The site on this bacterial anti-sigma factor antagonist poses a problem of mixed chemistry. Its largely helical surface sets leucine, valine, isoleucine and aromatic side chains among acidic and basic ones, so a binder has to cover nonpolar surface without stranding charges away from water. The binder here is an antibody Fv. All structures and binding outcomes described come from computational prediction, and none has been measured.

Target sequence: MTVETKENGNEITIKPVGRLDTTTAPQLEIQINAVLEKAEQLILDFEELEYLSSAGLRVLLSAHKAFMKKGSGKMLICHVNETIYEVFEVTGFLDILNIE

Starting design: VH: QVQLQQSDAELVKPGASVKISCKASGYDFDLITLHWVKQKPEQGLEWIGYIRVVLDDTKYNEKFKGKATLTADKSSSTAYMQLNSLTSEDSAVYFCKMSAAFYWGQGTTLTVSS VL: DIVMTQSQKFMSTSLGNRVSVTCKASQNVGRRLAWFQQKPGQSPKTLIYSASKRISGVPDRFTGSGSGTDFTLTINNVQSEDLAEYFCQQYSGGKLTFGGGTKLEIK

Structure prediction before any mutation:
Amino acid sequence: MTVETKENGNEITIKPVGRLDTTTAPQLEIQINAVLEKAEQLILDFEELEYLSSAGLRVLLSAHKAFMKKGSGKMLICHVNETIYEVFEVTGFLDILNIE
Amino acid sequence: QVQLQQSDAELVKPGASVKISCKASGYDFDLITLHWVKQKPEQGLEWIGYIRVVLDDTKYNEKFKGKATLTADKSSSTAYMQLNSLTSEDSAVYFCKMSAAFYWGQGTTLTVSS
Amino acid sequence: DIVMTQSQKFMSTSLGNRVSVTCKASQNVGRRLAWFQQKPGQSPKTLIYSASKRISGVPDRFTGSGSGTDFTLTINNVQSEDLAEYFCQQYSGGKLTFGGGTKLEIK
């Protein structure tokens, strides 16, 4: 998995490419944590994400909770393919995460 | 193919407790959200709550707090609902369902009778 | 809680006709709306999720439409096996609430 990061002021876009699984989830977690304090909006662009495991879901939940605890900023997930969208529906994450 | 197999019908006395099981197969159990639903004849459907296995958390309909307890056992891919302090109002068919929208178990009939 | 209303308790039709079952939500639920079918003595069977997406194996004569608060299940070319009760269900916000059901009958 590769992770691309772009910053435009306090708007940060992180684009994971490939698979978000047990072996790769820590890479995304590190990138999110690195920007947490300065991000007023974090955009996770899933356009090139092919697979999402339970380990990946835990990283997304942890990041969401971190923004809630911080009290400022938002995390948004976009460009989710149909397979990953079904994972969010099955797990109930559509009720937790901000997904477009 | 996803399958939800529920435990057999129960006949119990008022004041007792019962534990209904729901064994899931055909999907990764760690990713499952299992909902529980009550259906009485002629009275529509009521949501009891859910357990989200990936998050190890539960949410309850306020009406069922203290009445129902939801648990899961990852090693057996089985979710459980315990109902306490049973009364005749608890007599119903209880369904587990996988996720908010998708699959239903076959139902477990609970009869509370003196 | 989000109240789901199916104003049509009963609908009567003939084989081969088109019928539409309506459902209204008291609040905006986006597309997080499902339709399920229940025949007497049987467990429910989900037909439609995300307002318009069919579950695999569901005949294409079943279609869902709508978003927000107003939803419709349309059954084209009604078959004898379609005689059942139809329920809408919302799944926005983690809680589930259900419509009261619409019974489809043949005259």

Binder residues carry the prefix VH or VL, and unprefixed residues belong to the target. Numbering runs sequentially along each chain and follows no antibody scheme.

In the starting model, VH Y27, VH S99 and VH F102 gather around target V90, while VH T33 hydrogen-bonds to the backbone of T91. CDR-H2 covers R58, L61, F93 and I96. The light chain meets the acidic residues: VL R32 forms a salt bridge with D95, VL Y49 hydrogen-bonds to E86, and VL Y91 to E89. This is the first working design, and each new design is built on and compared with the working design of the moment.

The first design, VH L31H/M98V, is predicted to diminish binding. Beforehand, VH L31 in CDR-H1 rests against S54 and T91, and VH M98 in CDR-H3 grazes V90. The variant cannot be placed reliably on the target, so its contacts are unknown. A more polar ring may be a poor substitute for leucine, but the shorter, branched valine could also be responsible. Neither swap is kept.

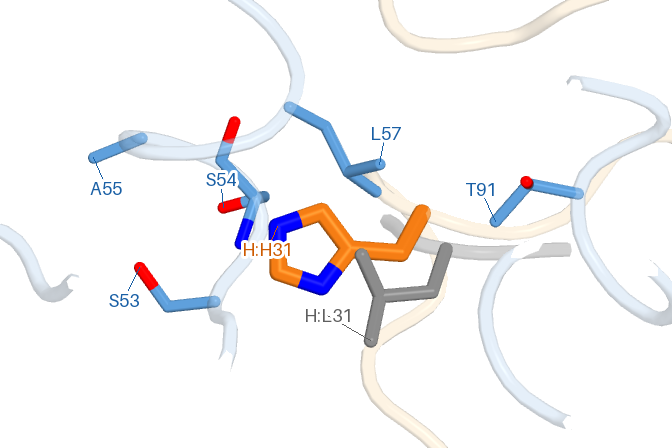
VH L31H, laid onto the earlier design's pose near target S54, L57 and T91, with the old side chain in gray, the new one in orange and target residues in blue. Only one of the repeated predictions is pictured each time, with dashes for its possible hydrogen bonds; the text goes by what most predictions agree on, which may be fewer bonds.

VH S99G/F102L, in CDR-H3, is predicted to boost binding. Both original side chains lie against V90. With glycine at VH 99, that contact becomes a hydrogen bond between the two backbones, while VH L102 touches E89 as well as V90. Elsewhere, VH M98 settles against V90, and VL Y49 and VL S50 reach Y85. Smaller side chains plausibly let the loop sit closer to the helix, though the two swaps cannot be credited separately. This becomes the working design.

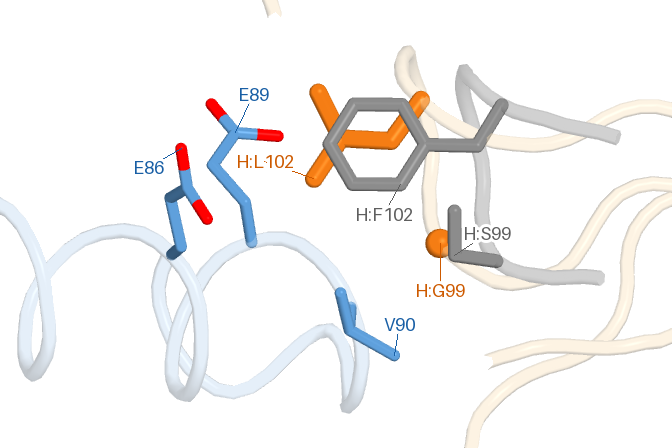
VH S99G/F102L beside target E86, E89 and V90.

With VH L31I/I32L, predicted binding is reduced. In the working design, VH L31 contacts S54, L57 and R58; isoleucine keeps the first two but trades R58 for T91. VH I32 skims V90 and T91, and its replacement skims only T91. The salt bridge from VL R32 to D95 disappears, as does the contact of VL S50 with Y85. Since these CDR-H1 swaps only move branch points, shape appears to matter beyond hydrophobicity. The pair is dropped.

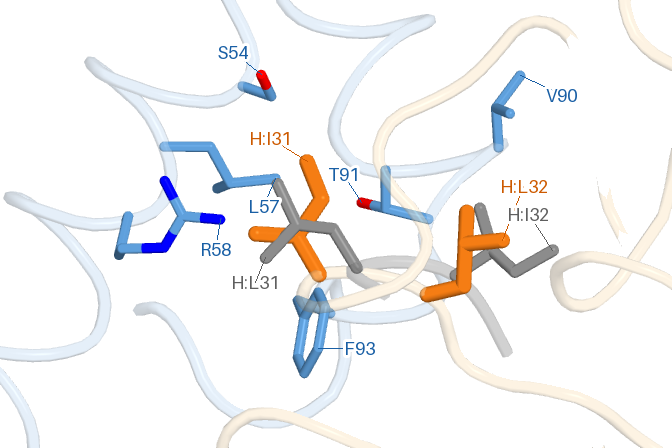
VH L31I/I32L with target S54, L57, R58, V90, T91 and F93.

Combining VH A101H with VL G94Y also reduces predicted binding. Histidine turns a glancing CDR-H3 contact with E89 into packing and a hydrogen bond, and VL S50 gains a bond to the same glutamate. However, VH L102 leaves E89, and both VL Y49 and VL S50 leave Y85. In CDR-L3, the tyrosine finds no lasting partner where glycine lightly touched D95. The added bonds seem not to repay the lost packing or the loss of glycine, and the working design stands.

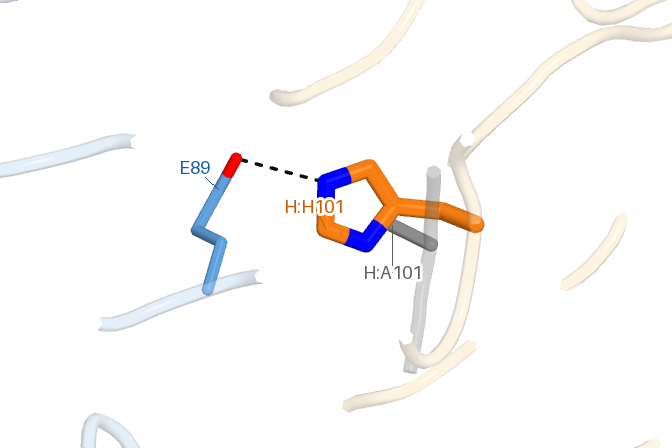
VH A101H next to target E89.

For VH L31G with VL G94L, predicted binding is greatly reduced. No dependable model of the complex emerges, so only the old contacts can guide an explanation. Glycine at VH 31 removes the side chain covering S54, L57 and R58, while leucine at VL 94 adds bulk near D95. Lost packing and a floppier CDR-H1 are likely costs, but the light-chain swap may contribute too. Both are discarded.

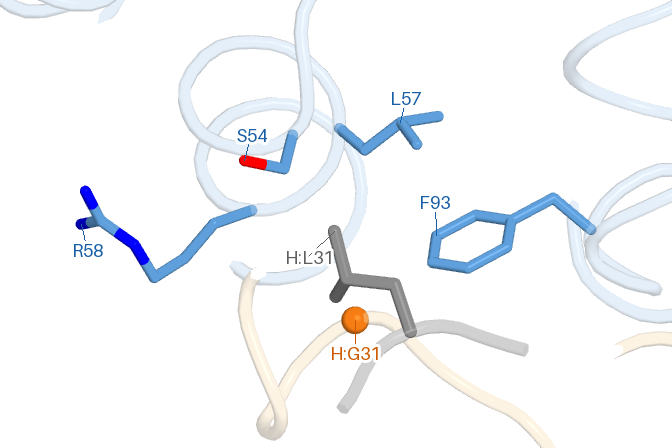
VH L31G with target S54, L57, R58 and F93.

VH A100M with VL Y49L leaves predicted binding essentially unchanged. Where alanine only brushes E89, methionine makes a backbone hydrogen bond to it and lies across E89, G92 and D95. The framework position VL 49 shifts from Y85 to E89, VL K53 gains a salt bridge to E86, and VL Y91 reaches L94. In return, VL R32 loses its bonds to L94 and D95, and VH L102 loses E89. Gains and losses appear to cancel, and the swaps are not carried forward.

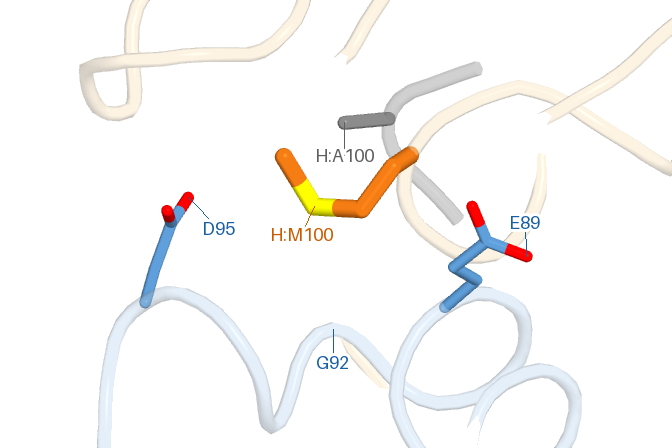
VH A100M beside target E89, G92 and D95.

Predicted binding is likewise about the same for VH A101S with VL R54K. Serine adds a hydrogen bond to E89, which alanine hardly touches, and neither basic residue at VL 54 in CDR-L2 holds a target contact. A bond to a carboxylate may gain little when it merely replaces one with water. The working design stays as it is.

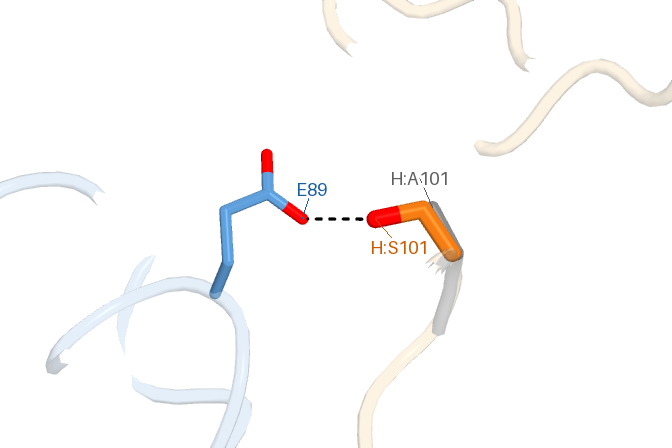
VH A101S next to target E89.

Pairing VH L55F with VL R32L makes no clear difference to predicted binding. In CDR-H2, phenylalanine covers L61 and I96 just as leucine does, although VH V54 loses F93. In CDR-L1, leucine gives up the arginine's salt bridge to D95 and its backbone bond and packing at L94, and only grazes Y85. Either those arginine contacts are worth less than they look, or the phenylalanine compensates. Neither swap is adopted.

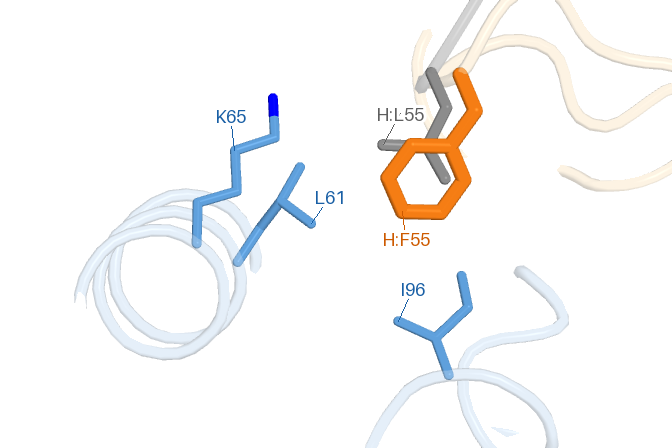
VH L55F with target L61, K65 and I96.

VH L34I on its own leaves predicted binding unchanged. Neither residue at this CDR-H1 position makes a persistent contact with the target, and the change in branching seems to be absorbed within the antibody. The leucine stays.

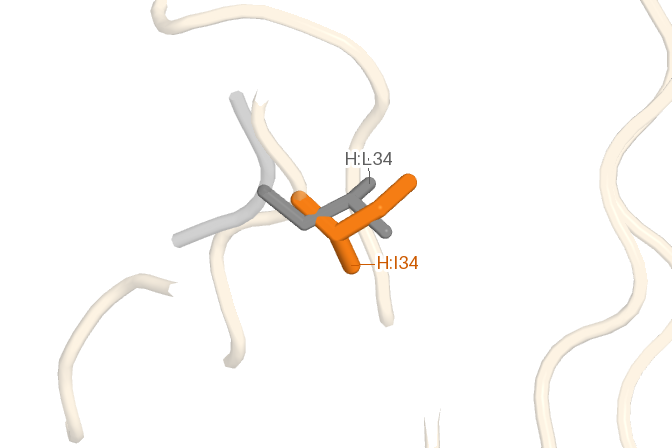
VH L34I, with no target residue close enough to be drawn.

With VH D28E and VL S50D, predicted binding is improved. In CDR-H1, glutamate retains the aspartate's hydrogen bond to S54 and salt bridge to R58, though not its packing against S54. In CDR-L2, aspartate keeps the serine's contact with Y85 and adds a hydrogen bond, a natural role for a carboxylate near a tyrosine hydroxyl. Both swaps enter the working design.

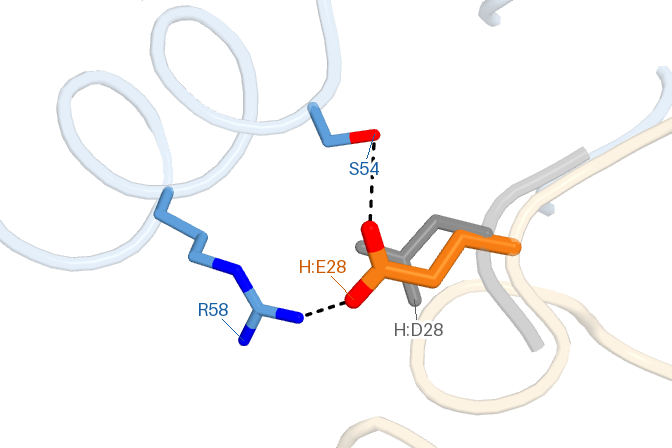
VH D28E beside target S54 and R58.

The reversal VH E28D leaves predicted binding about level. Aspartate still pairs with R58, although the hydrogen bond to S54 is absent in this model. Because VL D50 remains, the comparison points to VL S50D as the likelier source of the preceding gain. The working design retains VH E28.

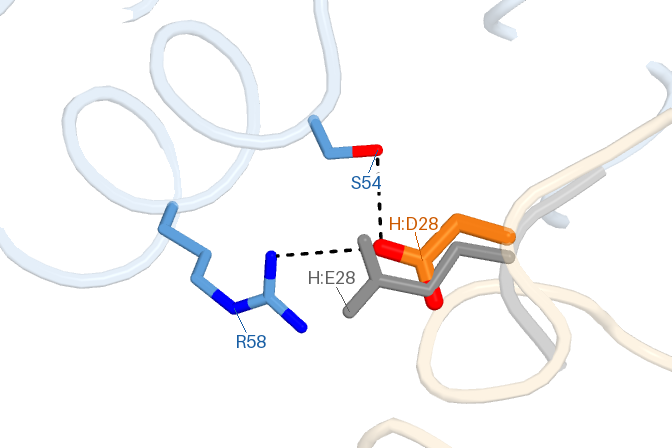
VH E28D beside target S54 and R58.

VH D30T/G99S is predicted to diminish binding sharply. Threonine in CDR-H1 gains a hydrogen bond to R58, which the aspartate scarcely reaches, and VL K53 picks up Y85. Serine at VH 99 presses on V90 and bonds to the backbone of E89, but the glycine's backbone bond to V90 is gone. So are the bonds from the VH A100 and VH A101 backbones to E89, and from VH T33 to T91. Even a small side chain at VH 99 probably disrupts this close fit, which agrees with the earlier gain, although neither design isolates the position. The pair is rejected.

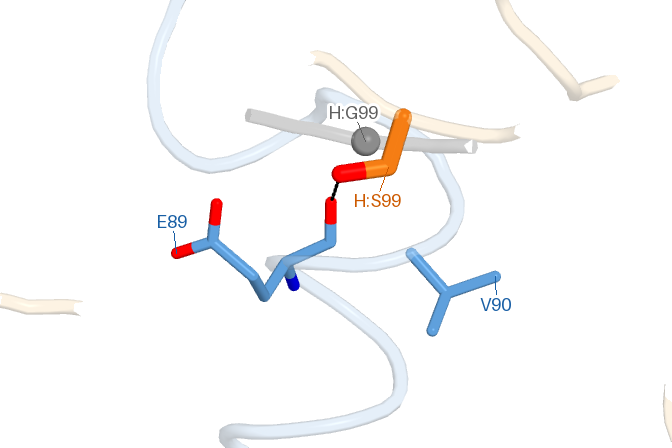
VH G99S with target E89 and V90.

The single swap VL I55H improves predicted binding. The contacts do not explain why, since neither isoleucine nor histidine at this CDR-L2 position steadily touches the target. An indirect effect on loop shape or on the pairing of VH and VL is possible. The histidine joins the working design.

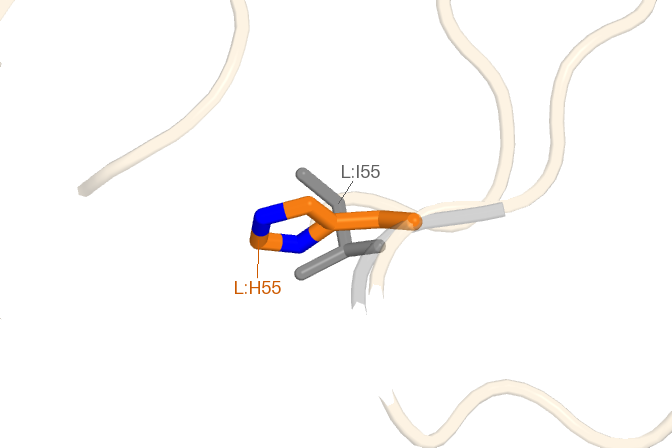
VL I55H, with no target residue near enough to be shown.

In this new background, VH E28D again leaves predicted binding unchanged. Aspartate keeps both the S54 hydrogen bond and the R58 salt bridge and also rests against S54, while VH L55 loses L61. The negative charge seems to serve at either side-chain length. Glutamate remains in place.

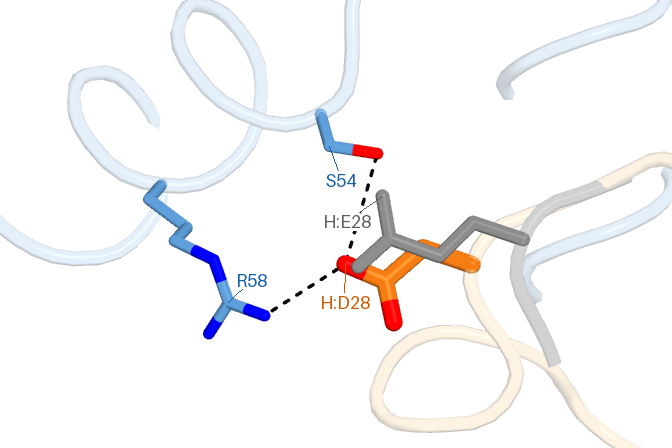
VH E28D with target S54 and R58.

Predicted binding is reduced by VH L55I with VL G94V. Leucine at VH 55 sits against L61 and I96, whereas isoleucine, branched nearer the backbone, only just reaches them. Valine at VL 94 loses the glycine's faint contact with D95. VH R52 gains a salt bridge to D95 and a hydrogen bond to the G92 backbone, apparently without making up the difference. Either swap could carry the cost, and neither is kept.

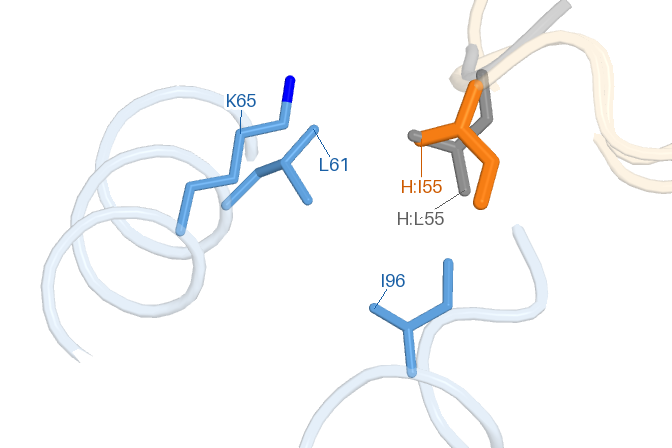
VH L55I near target L61, K65 and I96.

VL G94Q alone is predicted to diminish binding. Glutamine, like glycine, makes only marginal contact with D95, and across the interface VH L55 loses L61. This design isolates VL 94, and those carrying tyrosine, leucine or valine there also fare worse. A reasonable inference is that CDR-L3 needs the compactness or backbone freedom of glycine, which is retained.

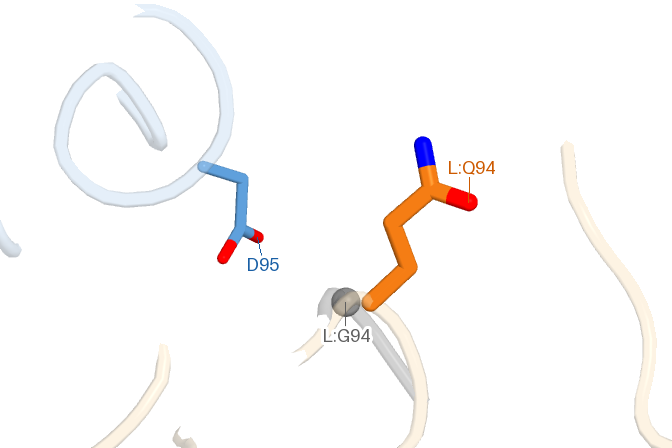
VL G94Q next to target D95.

The best design overall carries VH D28E/S99G/F102L and VL S50D/I55H. Its predicted binding is greatly improved over the start, and its interface is modelled with confidence.

Final design: VH: QVQLQQSDAELVKPGASVKISCKASGYEFDLITLHWVKQKPEQGLEWIGYIRVVLDDTKYNEKFKGKATLTADKSSSTAYMQLNSLTSEDSAVYFCKMGAALYWGQGTTLTVSS VL: DIVMTQSQKFMSTSLGNRVSVTCKASQNVGRRLAWFQQKPGQSPKTLIYDASKRHSGVPDRFTGSGSGTDFTLTINNVQSEDLAEYFCQQYSGGKLTFGGGTKLEIK

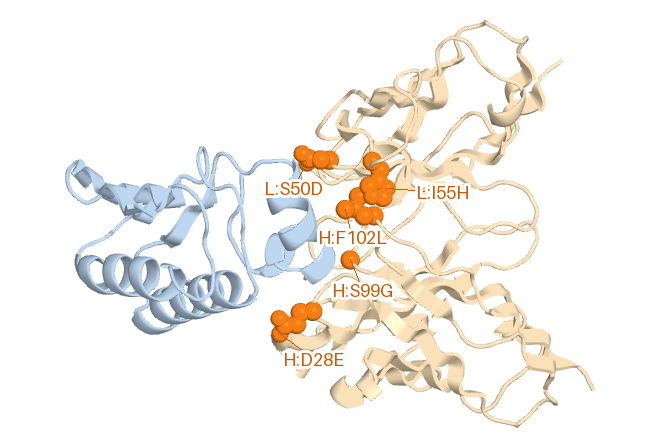
The whole final complex, with the target in pale blue, the binder in pale orange and side chains that differ from the start as orange spheres.

The predictions favor a binder that fits closely against the target helix from Y85 to T91. Glycine at VH 99 together with leucine at VH 102 suits this stretch, with the backbones of VH A100 and VH A101 bonding to E89, and VH T33 bonding to the backbones of V90 and T91. VH Y27 and VH Y103 answer the mixed chemistry by hydrogen-bonding to E86 while covering V90, which VH M98 also touches. Around S54 and R58, the favored arrangement is an acid of either length at VH 28 and leucine at VH 31. L61 and I96 appear to want a nonpolar side chain with reach at VH 55, meaning leucine or perhaps phenylalanine.

On the light chain, the models favor aspartate at VL 50 beside Y85, although the final model shows it only packing there, with VL Y91 supplying the hydrogen bond. They also favor histidine at VL 55 and glycine at VL 94, despite little or no direct contact. VL R32 pairs with D95 but is not shown to be essential. The predictions argue against a side chain at VL 94 and, on the evidence of paired swaps only, against restoring serine at VH 99, replacing VH L31 or placing isoleucine at VH 55. Extra hydrogen bonds to E89 or R58 bring no predicted gain in the designs that add them, and look like a poor trade for existing packing and backbone contacts.